The target was a secreted protein from Actinomycetes, or possibly one domain of it.

Target sequence: MSGLRARAALASATLLAAACVCAESVAQAAPPDWSGRYTVVTFASSKLGTSIAARQPEPDFSAQYTFSTSCAGTCVATAADGPAPTNPTVPQPSRYTWDGARWVFNYNWQWECFRGDDVPREFVPARSLVFYAPTPDGSMFGTWRTEILDGVCKGTVVMPVAAYPA

Starting minibinder sequence: QSQEEVIEEIELAAKALMKKLKAIKKRKKSGKSSSSSSSSSSAGGFNFDGATYLSNSEPFLLRAYKPALDYLEKLRAQ

Predicted starting complex, target first:
Amino acid sequence: MSGLRARAALASATLLAAACVCAESVAQAAPPDWSGRYTVVTFASSKLGTSIAARQPEPDFSAQYTFSTSCAGTCVATAADGPAPTNPTVPQPSRYTWDGARWVFNYNWQWECFRGDDVPREFVPARSLVFYAPTPDGSMFGTWRTEILDGVCKGTVVMPVAAYPA
Amino acid sequence: QSQEEVIEEIELAAKALMKKLKAIKKRKKSGKSSSSSSSSSSAGGFNFDGATYLSNSEPFLLRAYKPALDYLEKLRAQ
């Protein structure tokens, strides 16, 4: 008499919220948090590409920045408390947007084209994409890819980059 | 730009790091090839005021080696 209705009404099947759980594709990781002090290294001595600038000798270089992440719709990591670019056409501050796998900064600027000793350098249009991908040990690896659009340096330059917790 | 082109470019960059690390290990000497200098415009002016040119990047190369291999493996698995 009783019990059938209670069983049907209580339907642990209603608690089949678990069934809703089965529909969950949990492939998405939590948004990354690029925050804290980092040593950013550009491996310029290992550059490649089609531009003559990719064949010009250049030492690796590093600088330290403090990153902070803000997530309001999208996650953006902003670099601060470090040296400014010597080229005034580089946008500031550097803002890296999370694309689901990597921190990405796309920007337009002017490449300071070296054309030889005692020749004035020439600023020419360039487009760059820098990315940093997180790795398990807390460091990041990526590339700085620049397309130089005009002049003697026309072509591509690609440099490996890394960021290390300080 | 196509996904394949991006993968190839990243693969080449990671291989460039590995090649340089192998060359350093082969020489084993202090291939301290260049003193760090405060050159202000070497990478087309990408360098930062107060950035440090590295006279010896081996410590950073050693730290980058494993992450680069791991990233390359991830790209290959996609």

All structures and outcomes described here were computed, not measured.

The first variant changed binder Ser42 to Arg, at a loop position that lay against the target's Glu58. When the substitution was modeled, the stability of the complex was essentially unaffected. The arginine found no lasting partner, although its charge complemented the glutamate, and the starting design remained the incumbent.

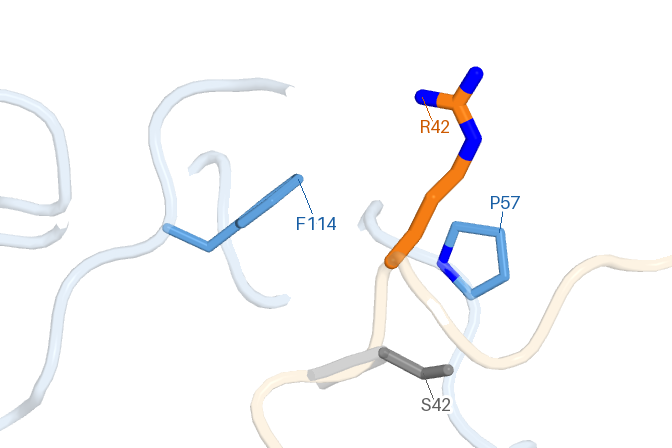
Ser42 to Arg near target Pro57 and Phe114, with the old binder laid onto the new pose, the old side chain gray, the new one orange and target residues blue. Only one of the repeated predictions is pictured each time, with dashes for its possible hydrogen bonds; only those that persist from model to model count as bonds in the text.

In the binder's first helix, Lys20 to Thr replaced a hydrogen-bond donor to target Ser45. With threonine, the predicted complex seemed about as tightly bound. The shorter side chain bonded to neighboring target Ser46, probably an even exchange, and lysine was retained.

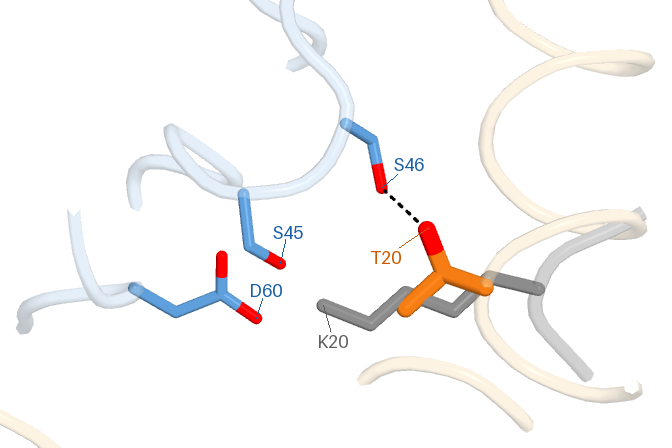
Lys20 to Thr, with target Ser45, Ser46 and Asp60.

In the second helix, Arg63 to Lys altered a residue that rested on target Tyr164. The computed verdict was far worse. The variant could not be placed reliably on the target, so no contacts were available to explain the loss. Since the positive charge was conserved, arginine's reach or flat guanidinium group may have mattered.

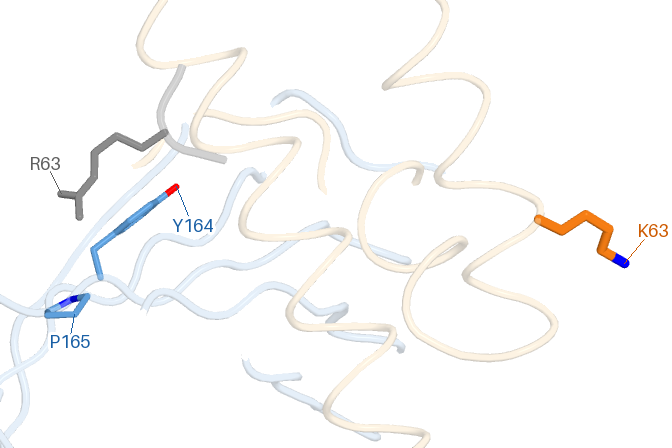
Arg63 to Lys, laid onto the earlier design's pose, with target Tyr164 and Pro165.

Ile10 to Val trimmed a carbon from a first-helix side chain that met target Phe131. The substitution raised predicted affinity, and this variant became the incumbent. Valine only grazed target Phe131 and Phe141. In the binder's loop, Phe46 gained contact with target Val157 and Met159, and Asp49 with target Pro85, while Asn47 lost a hydrogen bond to target Thr86. A smaller residue facing the aromatic rings may have let the rest of the binder settle more favorably.

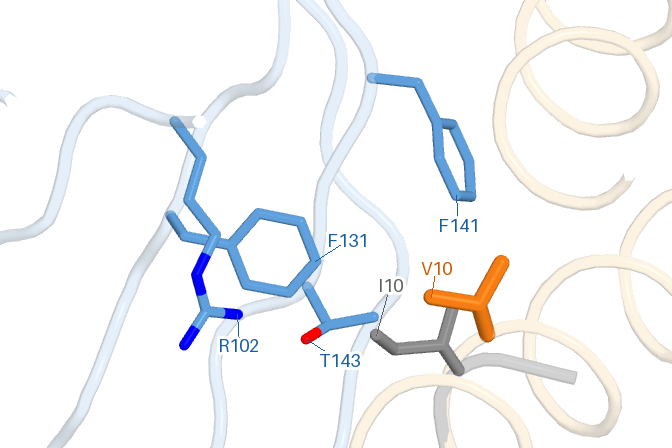
Ile10 to Val, with target Arg102, Phe131, Phe141 and Thr143.

Tyr71 to Trp enlarged a second-helix ring that lay on target Phe131 and Ala133. When this was modeled, the complex was destabilized. Tryptophan kept both partners and reached target Arg102, and binder Val10 drew closer to the target. However, binder Phe46, Asp49 and Asp70 lost their respective contacts with target Trp144, Pro85 and Pro136. Accommodating the larger ring may have cost packing elsewhere.

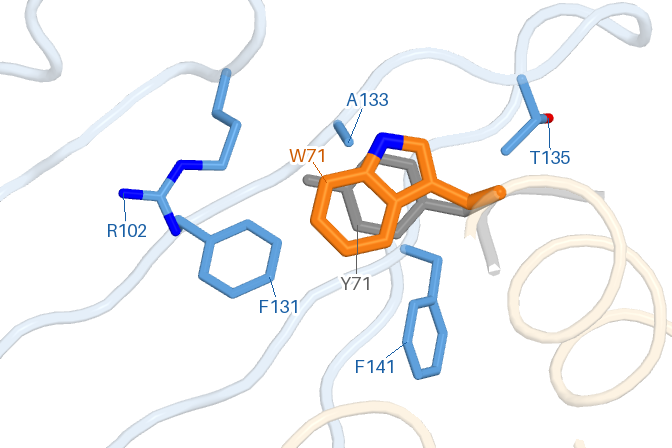
Tyr71 to Trp, with target Arg102, Phe131 and Ala133.

Ala51 to Trp replaced a small loop residue that touched target Phe61. With tryptophan, the modeled complex seemed just as tightly bound, and alanine stayed. The indole spread over target Val40, Phe61, Ser62, Ala63, Tyr65 and Pro83 and formed a hydrogen bond to that tyrosine. Meanwhile binder Val6 left target Phe131 and binder Lys20 lost its bond to target Ser45, perhaps offsetting the gain.

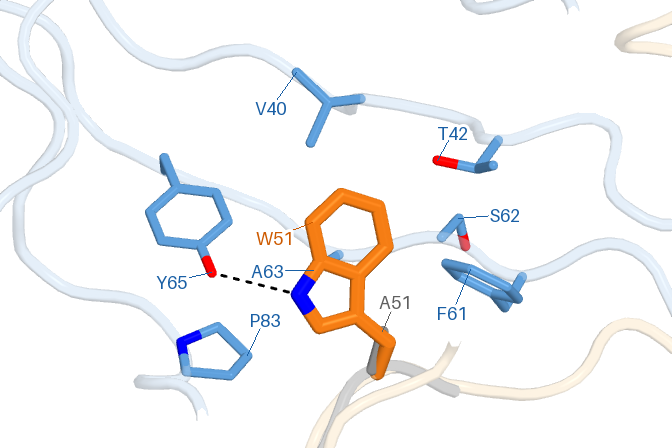
Ala51 to Trp, with target Val40, Phe61, Tyr65 and Pro83.

Val10 to Leu changed the residue that lightly brushed target Phe131 and Phe141. The prediction was far worse than for the incumbent. Leucine pressed against both rings and target Thr143, while binder Asp70 lost touch with target Pro136. Valine had now outperformed both isoleucine and leucine, which suggested that there was little room here and that the added contact reflected crowding.

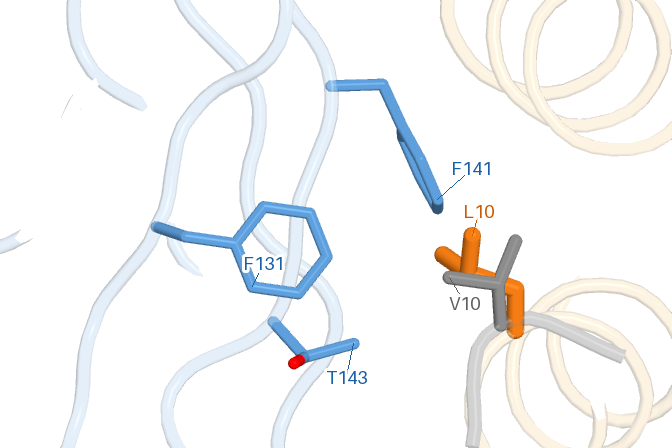
Val10 to Leu, with target Phe131, Phe141 and Thr143.

Asp70 to Glu lengthened a second-helix acid that leaned on target Pro136. This left predicted affinity about the same and was not adopted. Glutamate only skimmed the proline, and binder Ala43 picked up target Gln56. A proline ring offers a carboxylate no polar partner, which may explain the indifference.

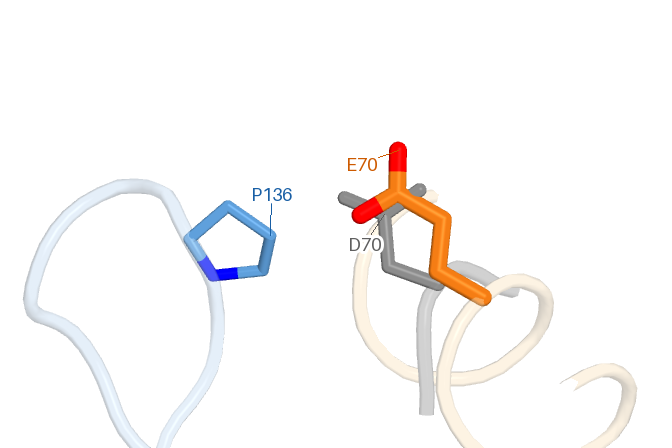
Asp70 to Glu, with target Pro136.

Leu54 to Ile altered a loop residue that shared a backbone hydrogen bond with target Asp60 and lay along target Asp60, Phe61 and Ser62. When it was modeled, the complex was about as stable, and leucine was kept. The contact with target Ser62 disappeared, as did some packing by binder Phe48, Ser57 and Phe60. The backbone bond survived and was perhaps the more important interaction.

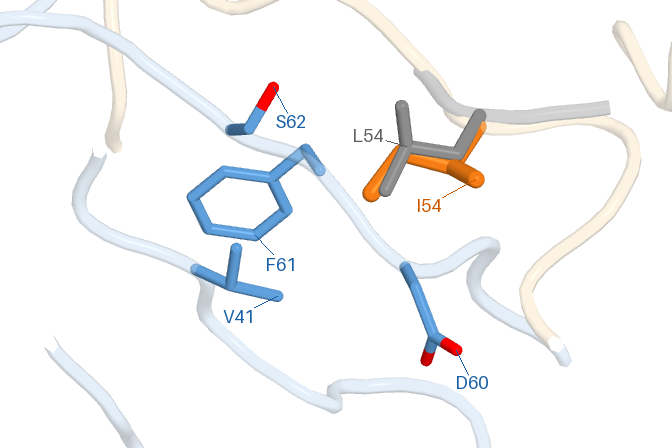
Leu54 to Ile, with target Val41, Asp60, Phe61 and Ser62.

Pro67 to Leu replaced a second-helix residue in contact with target Thr135. With leucine, the predicted complex seemed more tightly bound, and this variant, which also carried Val10, became the incumbent. Leucine spanned target Thr135, Ser139 and Phe141. Binder Arg63 gained a salt bridge to target Asp137 and a hydrogen bond to target Ser139, and binder Val10 settled against target Phe141. Some loop packing was lost, along with the bond from binder Lys20 to target Ser45.

Leucine probably covered this partly nonpolar surface better. It also supplied the backbone NH that proline lacks, which may have regularized the helix, and the two effects could not be separated.

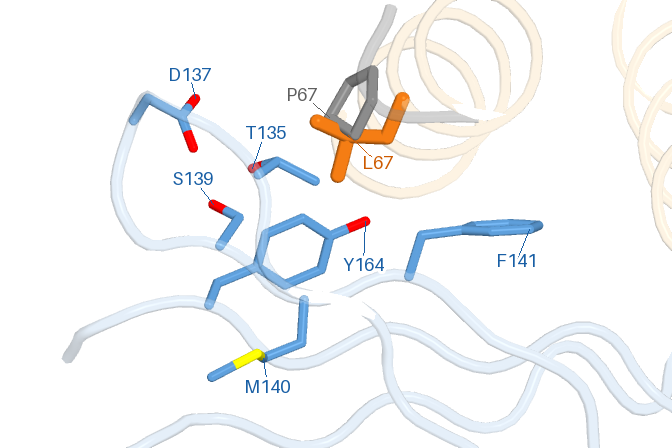
Pro67 to Leu, with target Thr135, Asp137, Ser139 and Phe141.

Ser36 to Ile changed a loop residue with no persistent target partner. The computed verdict was no real difference, so the incumbent stood. Isoleucine likewise failed to engage and apparently had no target surface to bury itself against.

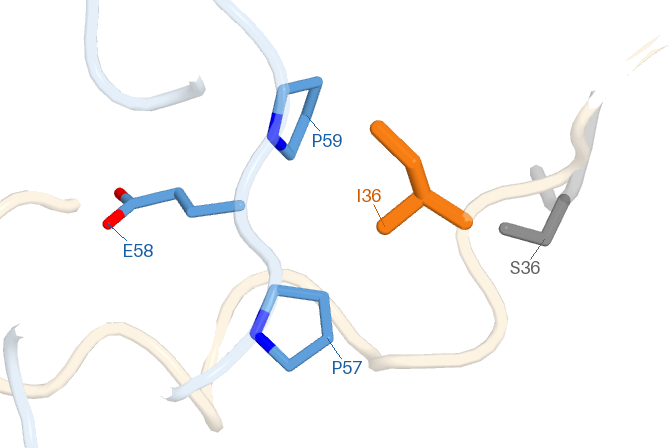
Ser36 to Ile, with target Pro57, Glu58 and Pro59.

Ser39 to Thr added a methyl group to another unengaged residue in the same serine-rich stretch. Predicted affinity was essentially unchanged, and serine stayed. Threonine also remained free of the target. Elsewhere binder Phe46 regained target Val157 and binder Arg63 lost its salt bridge, with no evident net effect.

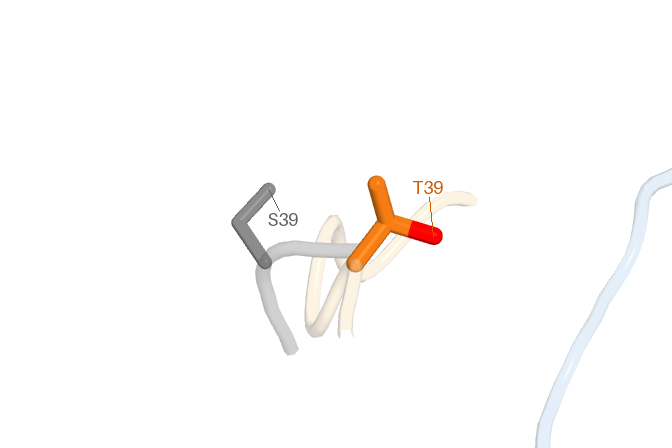
Ser39 to Thr, with the old binder laid onto the new pose and no target residue near enough to draw.

Leu54 to Ile was then tried in the incumbent carrying Leu67, where the loop leucine still lay along target Asp60, Phe61 and Ser62. When modeled, the complex was again neither stabilized nor destabilized appreciably. Isoleucine kept those contacts and the backbone bond, consistent with a mainly backbone role. Binder Asn47 gained contacts with target Asn87, Trp109 and Trp111, but the incumbent was not displaced.

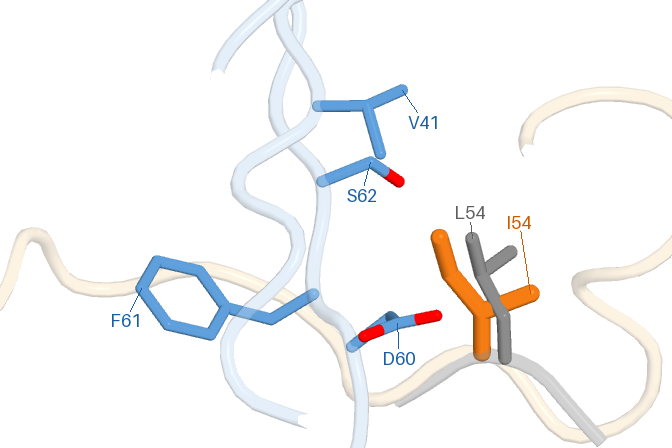
Leu54 to Ile, with target Val41, Asp60, Phe61 and Ser62.

Leu12 to Gln put a polar residue where the first helix made glancing contact with target Leu48. With glutamine, the modeled complex seemed as tightly bound as before, and leucine remained. The local contact stayed marginal, suggesting a peripheral position. Binder Val6, Arg63 and Tyr71 lost their respective interactions with target Phe131, Asp137 and Arg102 at no clear cost.

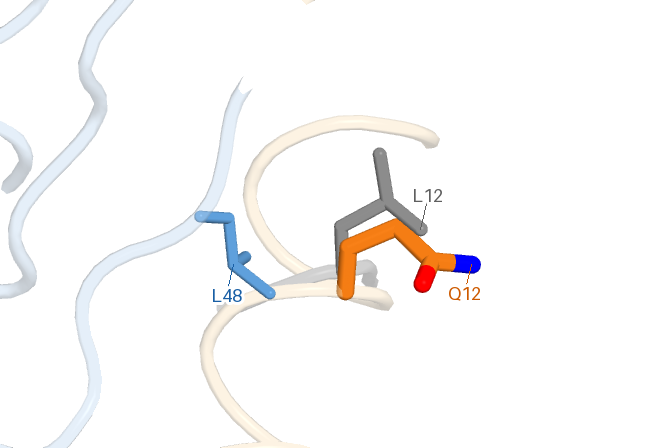
Leu12 to Gln, with target Leu48.

Ala51 to Ile enlarged a residue that by now only brushed target Phe61, Ser62 and Ala63. The prediction showed little difference, and alanine was kept. Isoleucine nestled against target Phe61 and Pro83. As with tryptophan, this patch appeared to accept bulk without rewarding it.

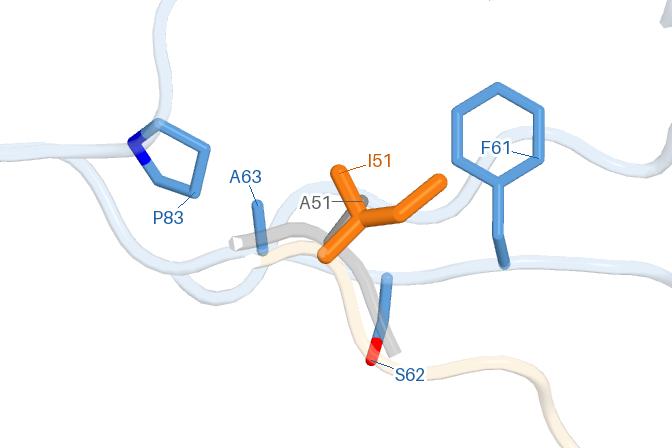
Ala51 to Ile, with target Phe61, Ser62, Ala63 and Pro83.

Ser38 to Pro constrained the loop at a position lacking any stable target contact. It kept predicted affinity about level and was not carried forward. Proline came just within reach of target Pro59, probably too slight a contact to matter.

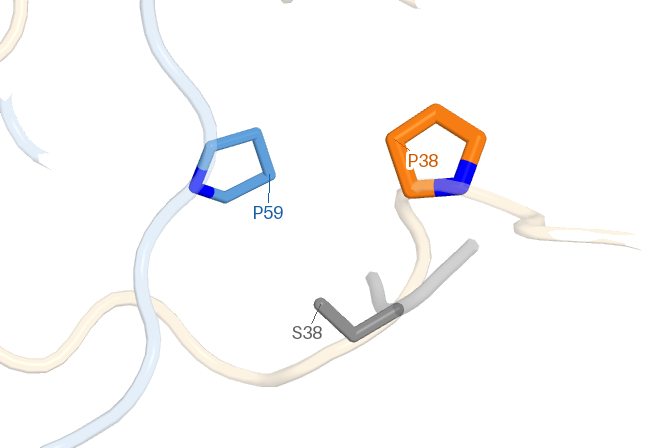
Ser38 to Pro, with target Pro59.

Ala13 to Tyr placed an aromatic ring where a first-helix methyl group sat against target Pro160. When it was modeled, the complex was destabilized. Tyrosine kept that contact, extended to target Phe141 and Gly142, and hydrogen-bonded to the backbone of target Val161. Along the same helix, binder Val6, Glu9 and Lys20 lost packing against target Phe131, Val158 and Ser45, respectively, although the lysine regained its hydrogen bond. The ring may have shifted a helix that sat better with alanine.

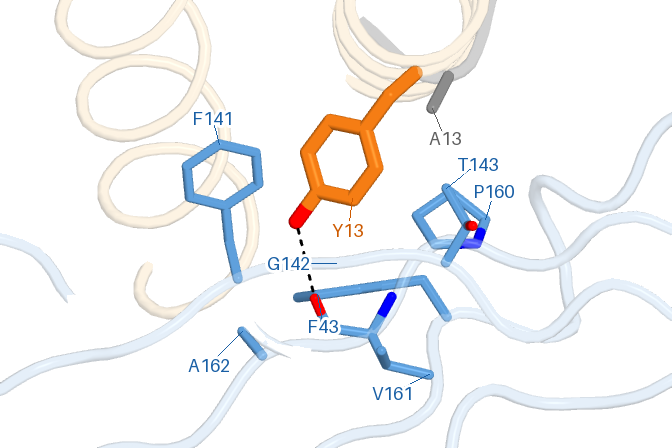
Ala13 to Tyr, with target Phe141, Gly142, Pro160 and Val161.

Ala43 to His changed a loop residue that adjoined target Glu58. With histidine, the predicted complex seemed about as tightly bound, and the incumbent stood. The imidazole lay against target Pro57 and Phe114 instead, apparently trading one surface contact for another of similar worth.

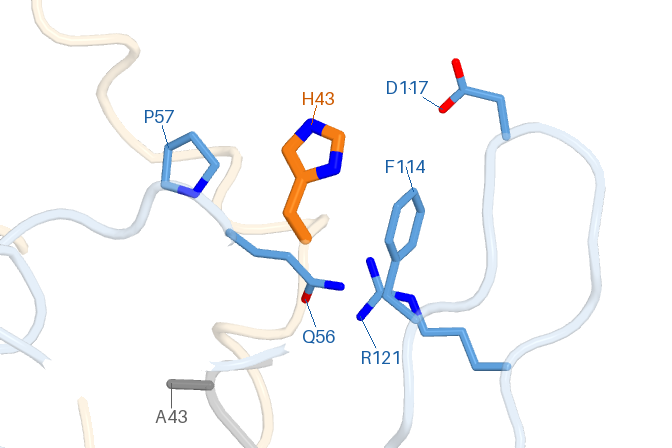
Ala43 to His, with the old binder laid onto the new pose, near target Pro57 and Phe114.

The best design overall combined Ile10 to Val with Pro67 to Leu. It was predicted to bind far better than the starting design, and its interface was modeled with confidence.

Final sequence: QSQEEVIEEVELAAKALMKKLKAIKKRKKSGKSSSSSSSSSSAGGFNFDGATYLSNSEPFLLRAYKLALDYLEKLRAQ

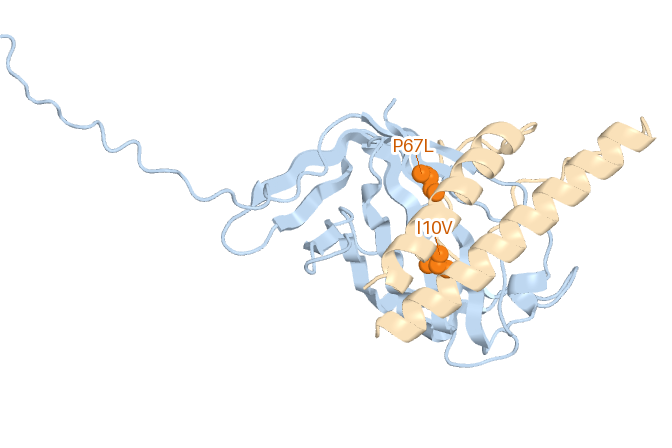
The final complex, with the target pale blue, the binder pale orange and the substituted side chains, Val10 and Leu67, as orange spheres.

The predictions favored a binder that laid two helices on the target's largely nonpolar strands. On the first helix, Val10 met target Phe141, Ala13 met target Pro160, and Leu17 met target Phe43 and Pro160, while Glu9 paired with target Arg145. Positions 10 and 13 did best with small nonpolar side chains. On the second helix, the preferences were leucine over proline at 67, beside target Thr135 and Phe141; arginine over lysine at 63, against target Tyr164; and tyrosine over tryptophan at 71, on target Phe131. The arginine's salt bridge appeared dispensable, so its shape may have counted for more. Binder Phe60, Leu61, Ala64 and Ala68 completed the nonpolar face around target Phe43 and Phe141, although, like Glu9 and Leu17, they were never varied.

The binder's loop contributed backbone hydrogen bonds from Asn47, Thr52 and Leu54 to target Thr86, Ser62 and Asp60, and aromatic contacts through the untested Phe46, Phe48 and Tyr53. Either leucine or isoleucine served at 54, and neither bulk at 51 nor the substitutions in the serine-rich stretch brought a predicted benefit. Above all, the predictions favored keeping Arg63 and Leu67 and avoiding larger side chains at binder positions 10, 13 and 71, where new local contacts came with losses elsewhere in the interface.